The target was a helix-turn-helix transcriptional regulator from Lactococcus.

Target sequence: MAKNRIKELRESSNPKITLKELSEKLKEKGLSFTDSQLSKFENGTSTPRNNDIWKALADIFDVNPMYLLGYTEIKMGKIEANSIFSLLEDNIEFVENGGTIRFADGEQVNKESEVFKKWKSLKEEGNYYDKLEKVSNRIINSNIKAEEKLLKVFRDIDFEKQTKLLDYALDLKKAQIYDELYKKEDE

Starting binder sequence: MREEFMRYLESQRERYEDPEDPERFAKALVSVLFRFVQERGPNGPSLEEVFRLGQDLEAIVRARFADDPERAQEGVEALYVYMKALLHIPFGL

Modelled complex:
Amino acid sequence: MAKNRIKELRESSNPKITLKELSEKLKEKGLSFTDSQLSKFENGTSTPRNNDIWKALADIFDVNPMYLLGYTEIKMGKIEANSIFSLLEDNIEFVENGGTIRFADGEQVNKESEVFKKWKSLKEEGNYYDKLEKVSNRIINSNIKAEEKLLKVFRDIDFEKQTKLLDYALDLKKAQIYDELYKKEDE
Amino acid sequence: MREEFMRYLESQRERYEDPEDPERFAKALVSVLFRFVQERGPNGPSLEEVFRLGQDLEAIVRARFADDPERAQEGVEALYVYMKALLHIPFGL
């Protein structure tokens, strides 16, 4: 099991969230867990039997459950994660009929892939969060947002290159504004 | 590329024609485009071509719900969500 991010997310909040406060926030969502239980969950000495806590924690921290559970390094929003899995669900039959799903990192998923078999099994068992709990990080890790990639690259280059990147982005924005004005002037 | 996709889209009419719900209609259209992209692999549409095809799908959604601007807007918003998901998977965006 991957190391979860409960402690990381709780302590990086502003203001920082104590275990007692987290227990109270979960109680507001109808879940009763002591700060001692939460301490054991965040350090991995105990694992909740019911997945409801993960849904509630994901909502509290405003992250997708796979990031919270440590299955991906990508801090992806809940709506974006849902849309990716929903699109993939619509295309299970494509894969079953011999299609291959190709990801940006070069990974391929076909009907013989272990990740596809696990995904099908999880879909048959239940709801969205159950599917995410056992799903390979491969699917999510290959779905890195362009925005996050851009920010990572931006932070890793020196100031001169940062300036050039910003100038180029502004030029693209100007070009899009001109395109919109051209469309409005057409009668 | 556009002509090829439009022929493909017409061949897949039953996959997107039935939903009356704008979100389900938009998702079905994006799913057809997703399959078009994946079937062709490296020889499929470029990123720029996929953006342009997304604009064609927007026009289809707006035409489908032309009599109901609120539903047309629901469909277009859903289209953008699923297009972003499509772009993420094969292109990493």

All structures and binding outcomes here were computed, and none was checked by experiment.

## Round 1: G41D and L93I

The binder loop mutations G41D and L93I were predicted to weaken binding greatly. G41 had only grazed target R102, and L93 target A146. The variant could not be placed reliably on the target, and such marginal contacts did not explain why. The starting design remained the parent sequence.

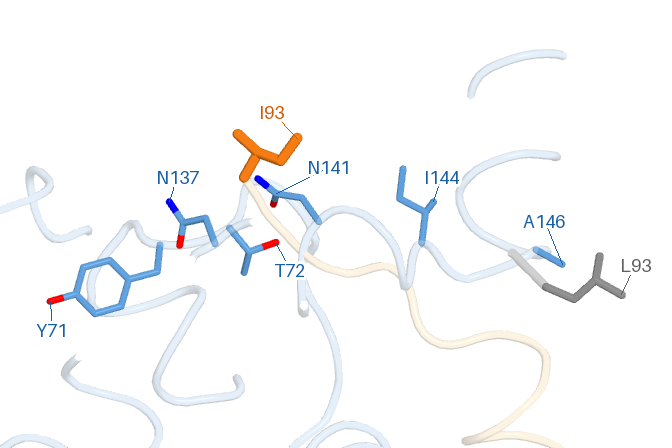
L93I laid onto the earlier pose near target I144 and A146, with the old side chain gray, the new one orange and target residues blue. Each close-up shows one of several predicted models, with close polar atoms joined by dashes; the text goes by what most predictions agree on, which may be fewer bonds.

## Round 2: K84H

With K84H, in binder helix 4, predicted affinity rose sharply. The lysine had formed a salt bridge with target E80, whereas the histidine nestled against target N64, P65 and I79. A compact ring apparently suited this spot better than a long, charged chain. Binder E48, R52 and Q55 also gained contacts with target Y71, and K84H entered the parent sequence.

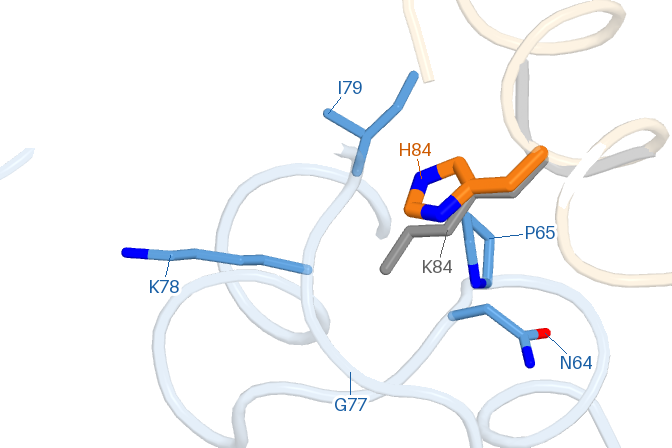
K84H near target N64, P65 and I79, with the old binder laid onto the new pose.

## Round 3: E77S and I89E

Pairing E77S with I89E in helix 4 brought a large predicted loss. E77 had rested against target I74, while I89 had met target I84, L88 and F103 and shared a backbone hydrogen bond with target A104. No dependable binding mode emerged. Placing a carboxylate among hydrophobic side chains was a plausible cause, although neither mutation was tested alone. Both were discarded.

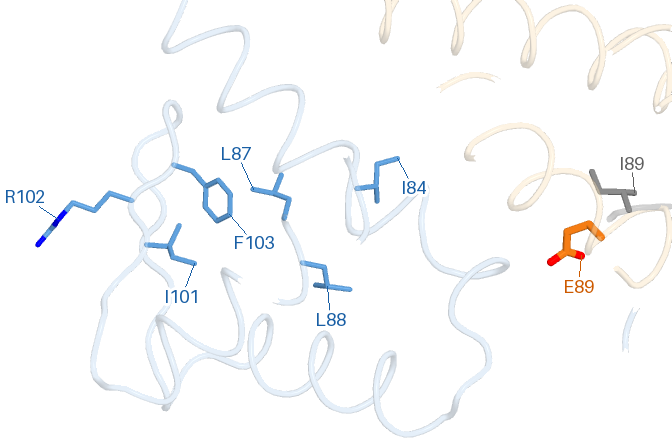
I89E among target I84, L88 and F103.

## Round 4: V81E

V81E, also in helix 4, was computed to be strongly unfavorable and was not kept. The valine had touched target M76, but the glutamate lay against target K78 and I79. Farther away, binder F34 lost target L87 and I101, and binder Q38 lost its packing against target R102, suggesting that the disturbance reached helix 2.

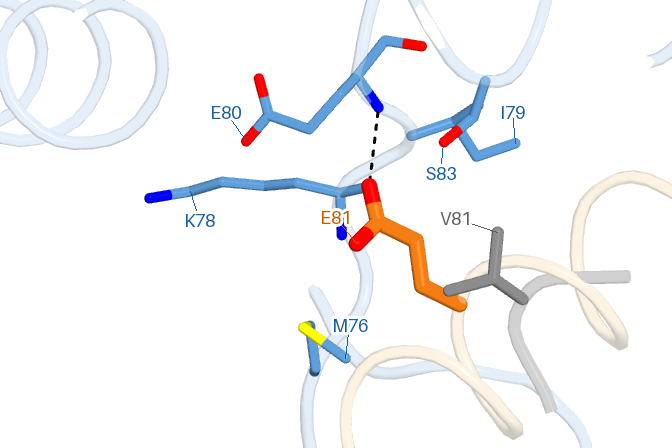
V81E beside target M76, K78 and I79.

## Round 5: R15Q and P90R

R15Q in helix 1 and P90R in helix 4 together improved the modelled interface. Position 15 gave up its salt bridge to target E93 and found no lasting replacement. P90 had only skimmed target R102, F103 and A104, whereas the arginine settled against R102, and binder V30 gained target L87. The added packing may have outweighed the lost charge pair. Both mutations joined the parent sequence.

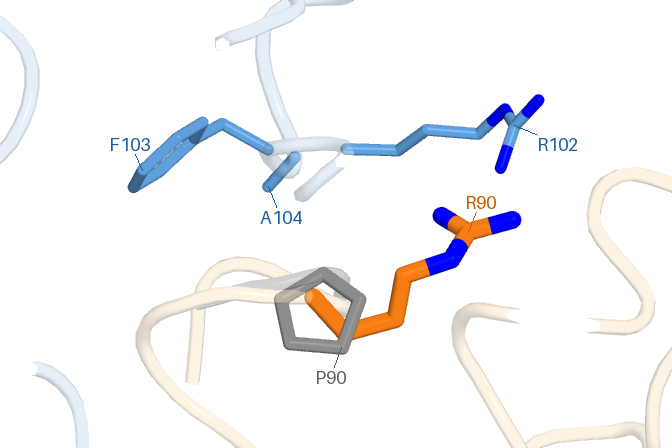
P90R alongside target R102, F103 and A104.

## Round 6: R35Y and H84M

After R35Y in helix 2 and H84M in helix 4, predicted affinity fell steeply. The tyrosine stayed against target N91 and hydrogen-bonded to the backbone of target D90, but lacked the arginine's hydrogen bond to N91 and contact with target F94. The methionine touched target N64, K78 and I79, giving up P65 and a hydrogen bond to the G77 backbone. Either exchange could have been costly, and neither was retained.

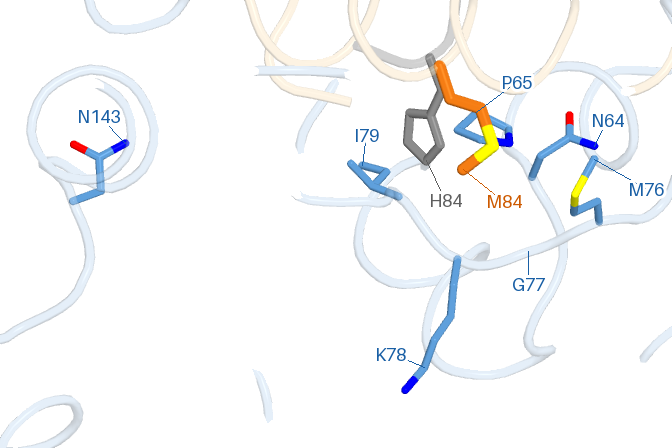
H84M near target N64, P65, G77, K78 and I79.

## Round 7: E39D and E58R

E39D in helix 2 and E58R in helix 3 made the modelled interface deteriorate markedly. The shorter acid still reached target F94, and position 58 remained peripheral. Contacts around target Y71 were rearranged: binder G54 and Y80 engaged it, while binder E48 and Q55 lost their hydrogen bonds to it. Binder V76 also left target I74. These indirect changes may have mattered most. The parent sequence stood.

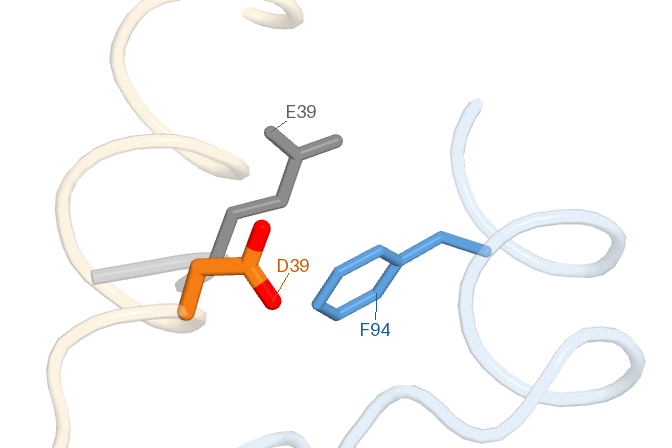
E39D next to target F94.

## Round 8: F91E

F91E, at the end of helix 4, caused a large predicted loss and was dropped. The phenylalanine had hydrogen-bonded to target N51 through its backbone, and the glutamate also bonded to N51. However, the binder shifted, and helix 2 lost interactions with target N91, F94 and I101. The aromatic side chain may have helped maintain the binder's shape or orientation.

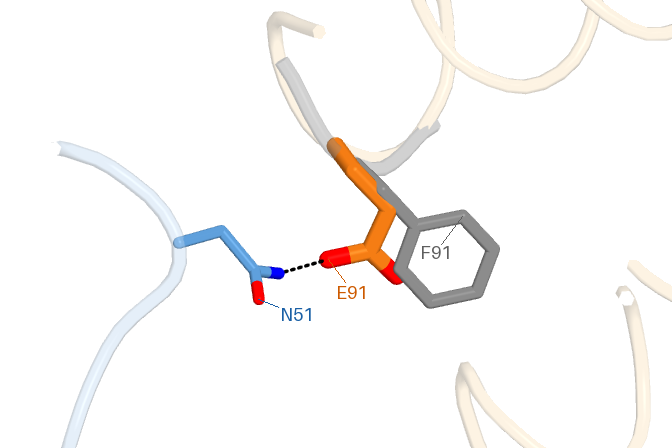
F91E near target N51, with the old binder laid onto the new pose.

## Round 9: F51Y and L87Y

F51Y in helix 3 and L87Y in helix 4 were computed to be highly unfavorable. F51 had covered target M66, L69 and Y71; its replacement kept only Y71 and added target A2. Binder position 87 moved from target M66 to Y71, while binder Q55 lost its hold on Y71. The bulkier, more polar tyrosines probably fitted poorly together around M66, and the pair was rejected.

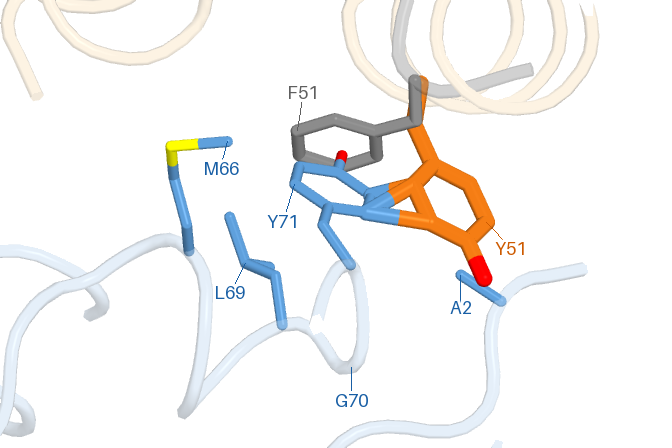
F51Y with target A2, M66, L69 and Y71.

## Round 10: F34D and F51Y

When F34D in helix 2 accompanied F51Y, predicted affinity dropped sharply. This time Y51 preserved the contacts with target M66, L69 and Y71. Position 34, however, left target L87, N91 and I101 for Y129. The binder shifted, and its K27 traded target S86 and D90 for D130 and E133. Replacing a hydrophobic ring with a small acid probably unseated helix 2. Neither mutation was kept.

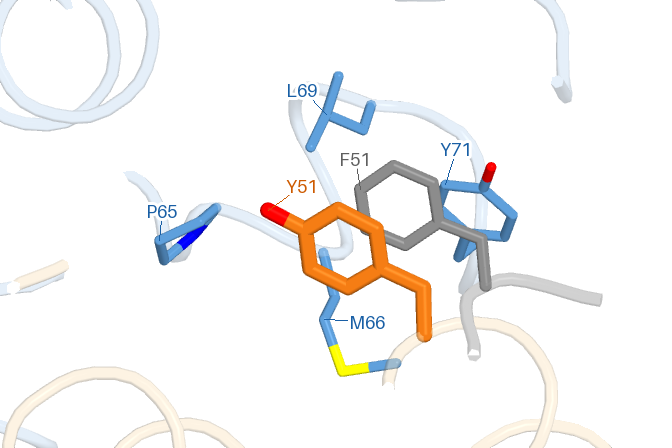
F51Y beside target P65, M66, L69 and Y71.

## Round 11: R35H and F91T

The combination of R35H and F91T was predicted to weaken binding substantially. The histidine preserved a hydrogen bond to target N91 and contact with target F94, but the threonine lacked the backbone hydrogen bond to target N51. Binder F34 and Q38 also lost packing against target I101 and R102, respectively. This echoed F91E, though R35H could have contributed. The parent sequence was unchanged.

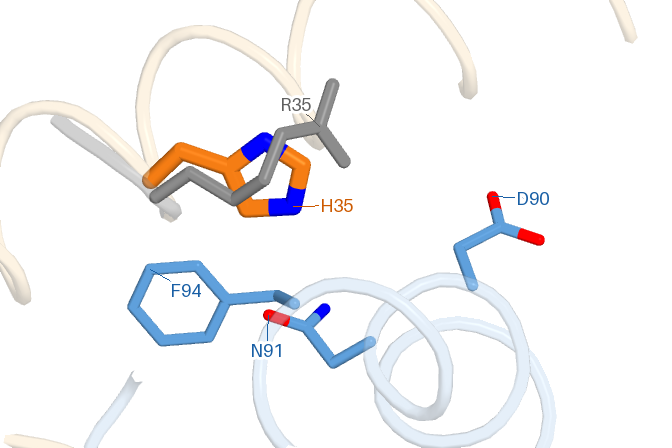
R35H near target D90, N91 and F94.

## Round 12: E39D and R52Y

E39D with R52Y, in helix 3, left predicted affinity essentially level, and the pair was not adopted. D39 still met target F94, and Y52 lay against target Y71 as the arginine had. A new hydrogen bond from binder Y80 to target T72 may have offset packing lost by binder V30 and Q55. E39D thus seemed tolerable, at least in this company.

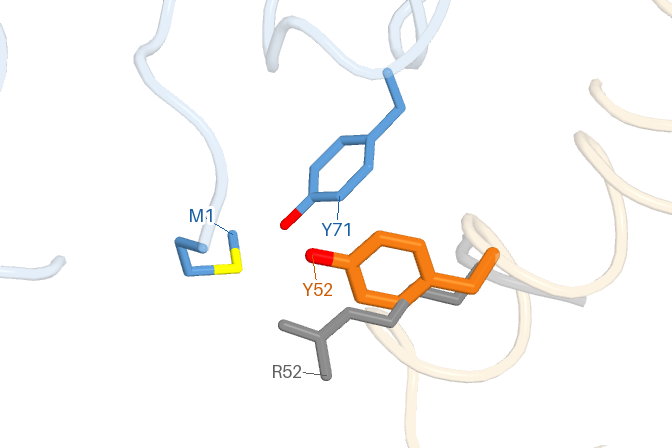
R52Y with target M1 and Y71.

## Round 13: F51M and V81E

Together, F51M and V81E yielded a predicted gain, and both entered the parent sequence. The flexible methionine kept target M66, L69 and Y71 and also reached target M1. V81 had scarcely met target S83 in this parent, whereas the glutamate hydrogen-bonded to it and lay against target M76 and E80, despite the latter's like charge. Binder Q38 and G41 gained backbone hydrogen bonds with target R102, although helix 2 surrendered some other contacts.

V81E alone had been strongly unfavorable in the round 4 prediction, where it made different contacts. Its effect probably depended on the surrounding sequence, and the gain here could not be assigned to either mutation.

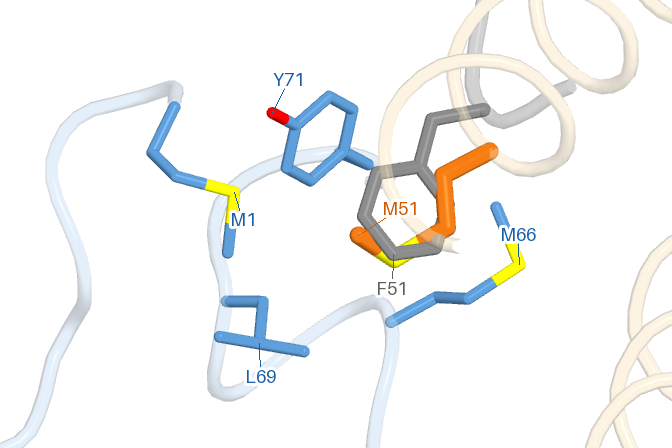
F51M among target M1, M66, L69 and Y71.

## Round 14: M51I and A85W

With M51I and the helix 4 mutation A85W, the modelled interface deteriorated severely. The branched isoleucine lost target M1 and L69. The tryptophan kept target I79 and I84 and reached L87 and I140, but left S83. Binder V30 and F34 meanwhile lost target L87, suggesting that the large ring crowded helix 2 aside. Both mutations were discarded.

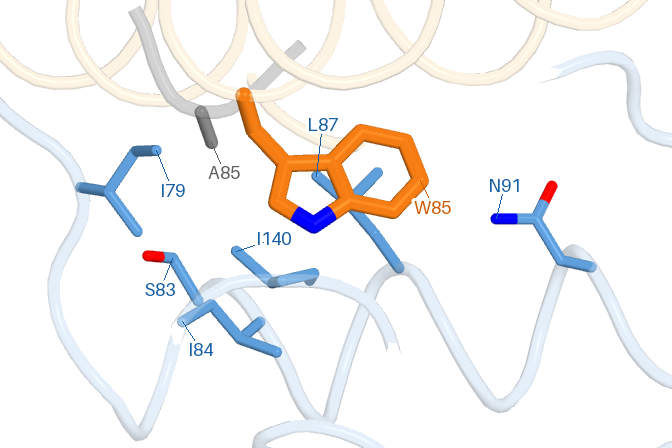
A85W amid target I79, S83, I84, L87 and I140.

## Round 15: A85Q

A85Q lowered predicted affinity and was not retained. The alanine had fitted against target I79, S83 and I84; the glutamine exchanged I79 for target L87 and hydrogen-bonded to the S83 backbone. Binder Y82 lost target S83 and L87, and binder G41 lost its backbone bond to target R102. The longer side chain seemed to gain contacts at its neighbor's expense.

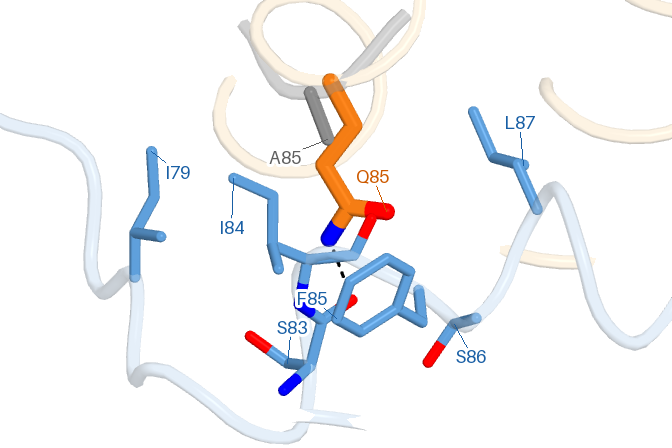
A85Q beside target I79, S83, I84 and L87.

## Round 16: H84M

On its own, H84M was computed to be unfavorable. The methionine kept target N64 and P65 but touched M66 in place of I79, and binder Y80 lost its backbone hydrogen bond to target N64. The flat, polar histidine ring apparently fitted better than a flexible chain, and it stayed.

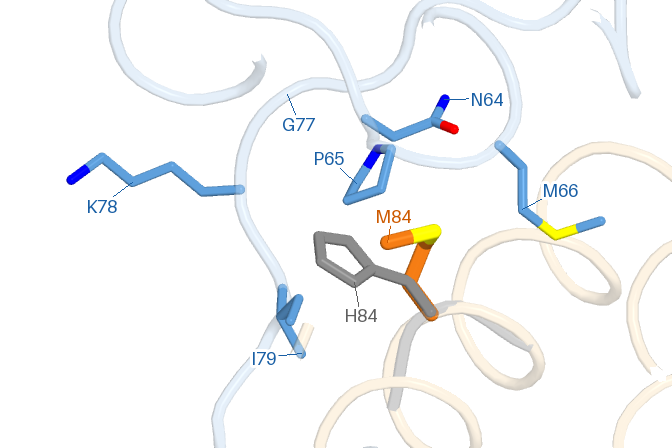
H84M with target N64, P65, M66 and I79.

## The resulting design

The best design overall came from round 13 and carried R15Q, F51M, V81E, K84H and P90R. Its interface was modelled with confidence and represented a large predicted gain over the start.

Final binder sequence: MREEFMRYLESQREQYEDPEDPERFAKALVSVLFRFVQERGPNGPSLEEVMRLGQDLEAIVRARFADDPERAQEGVEALYEYMHALLHIRFGL

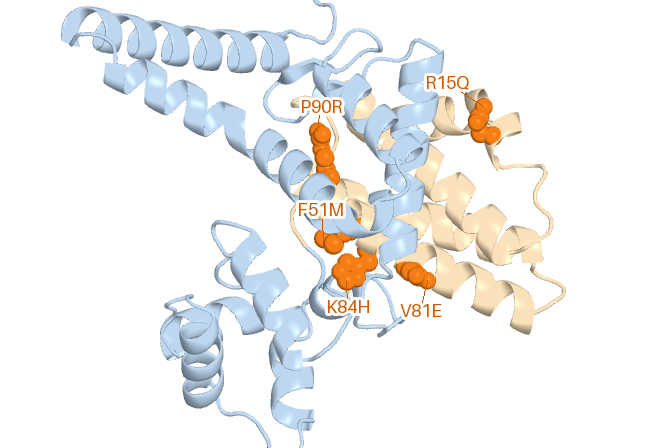
The final complex, with the target pale blue, the binder pale orange and side chains that differ from the start as orange spheres.

## What the target wanted

The predictions favored a binder that engaged largely hydrophobic patches through helices 2, 3 and 4. On helix 4, they preferred histidine at 84 against target N64, P65 and I79, a small alanine at 85, and hydrophobic isoleucine at 89 against target I84, L87 and L88. Arginine at 90 and glutamate at 81 belonged to the best design, but each entered with a second mutation, and the glutamate appeared sensitive to context.

On helix 3, the models favored an unbranched hydrophobic methionine at 51, spanning target M1, M66, L69 and Y71, with binder L87 from helix 4 also covering M66. On helix 2, they favored keeping aromatic F34 against target L87 and N91, and long-chained R35 against target F94.

The predictions argued against acids at binder positions 34, 89 and 91, larger residues at 85, and paired tyrosines at 51 and 87, although only the warnings at 85 and 91 rested on single mutations. A new hydrogen bond or a wider reach was not enough for a predicted gain, and had to be weighed against the contacts lost elsewhere.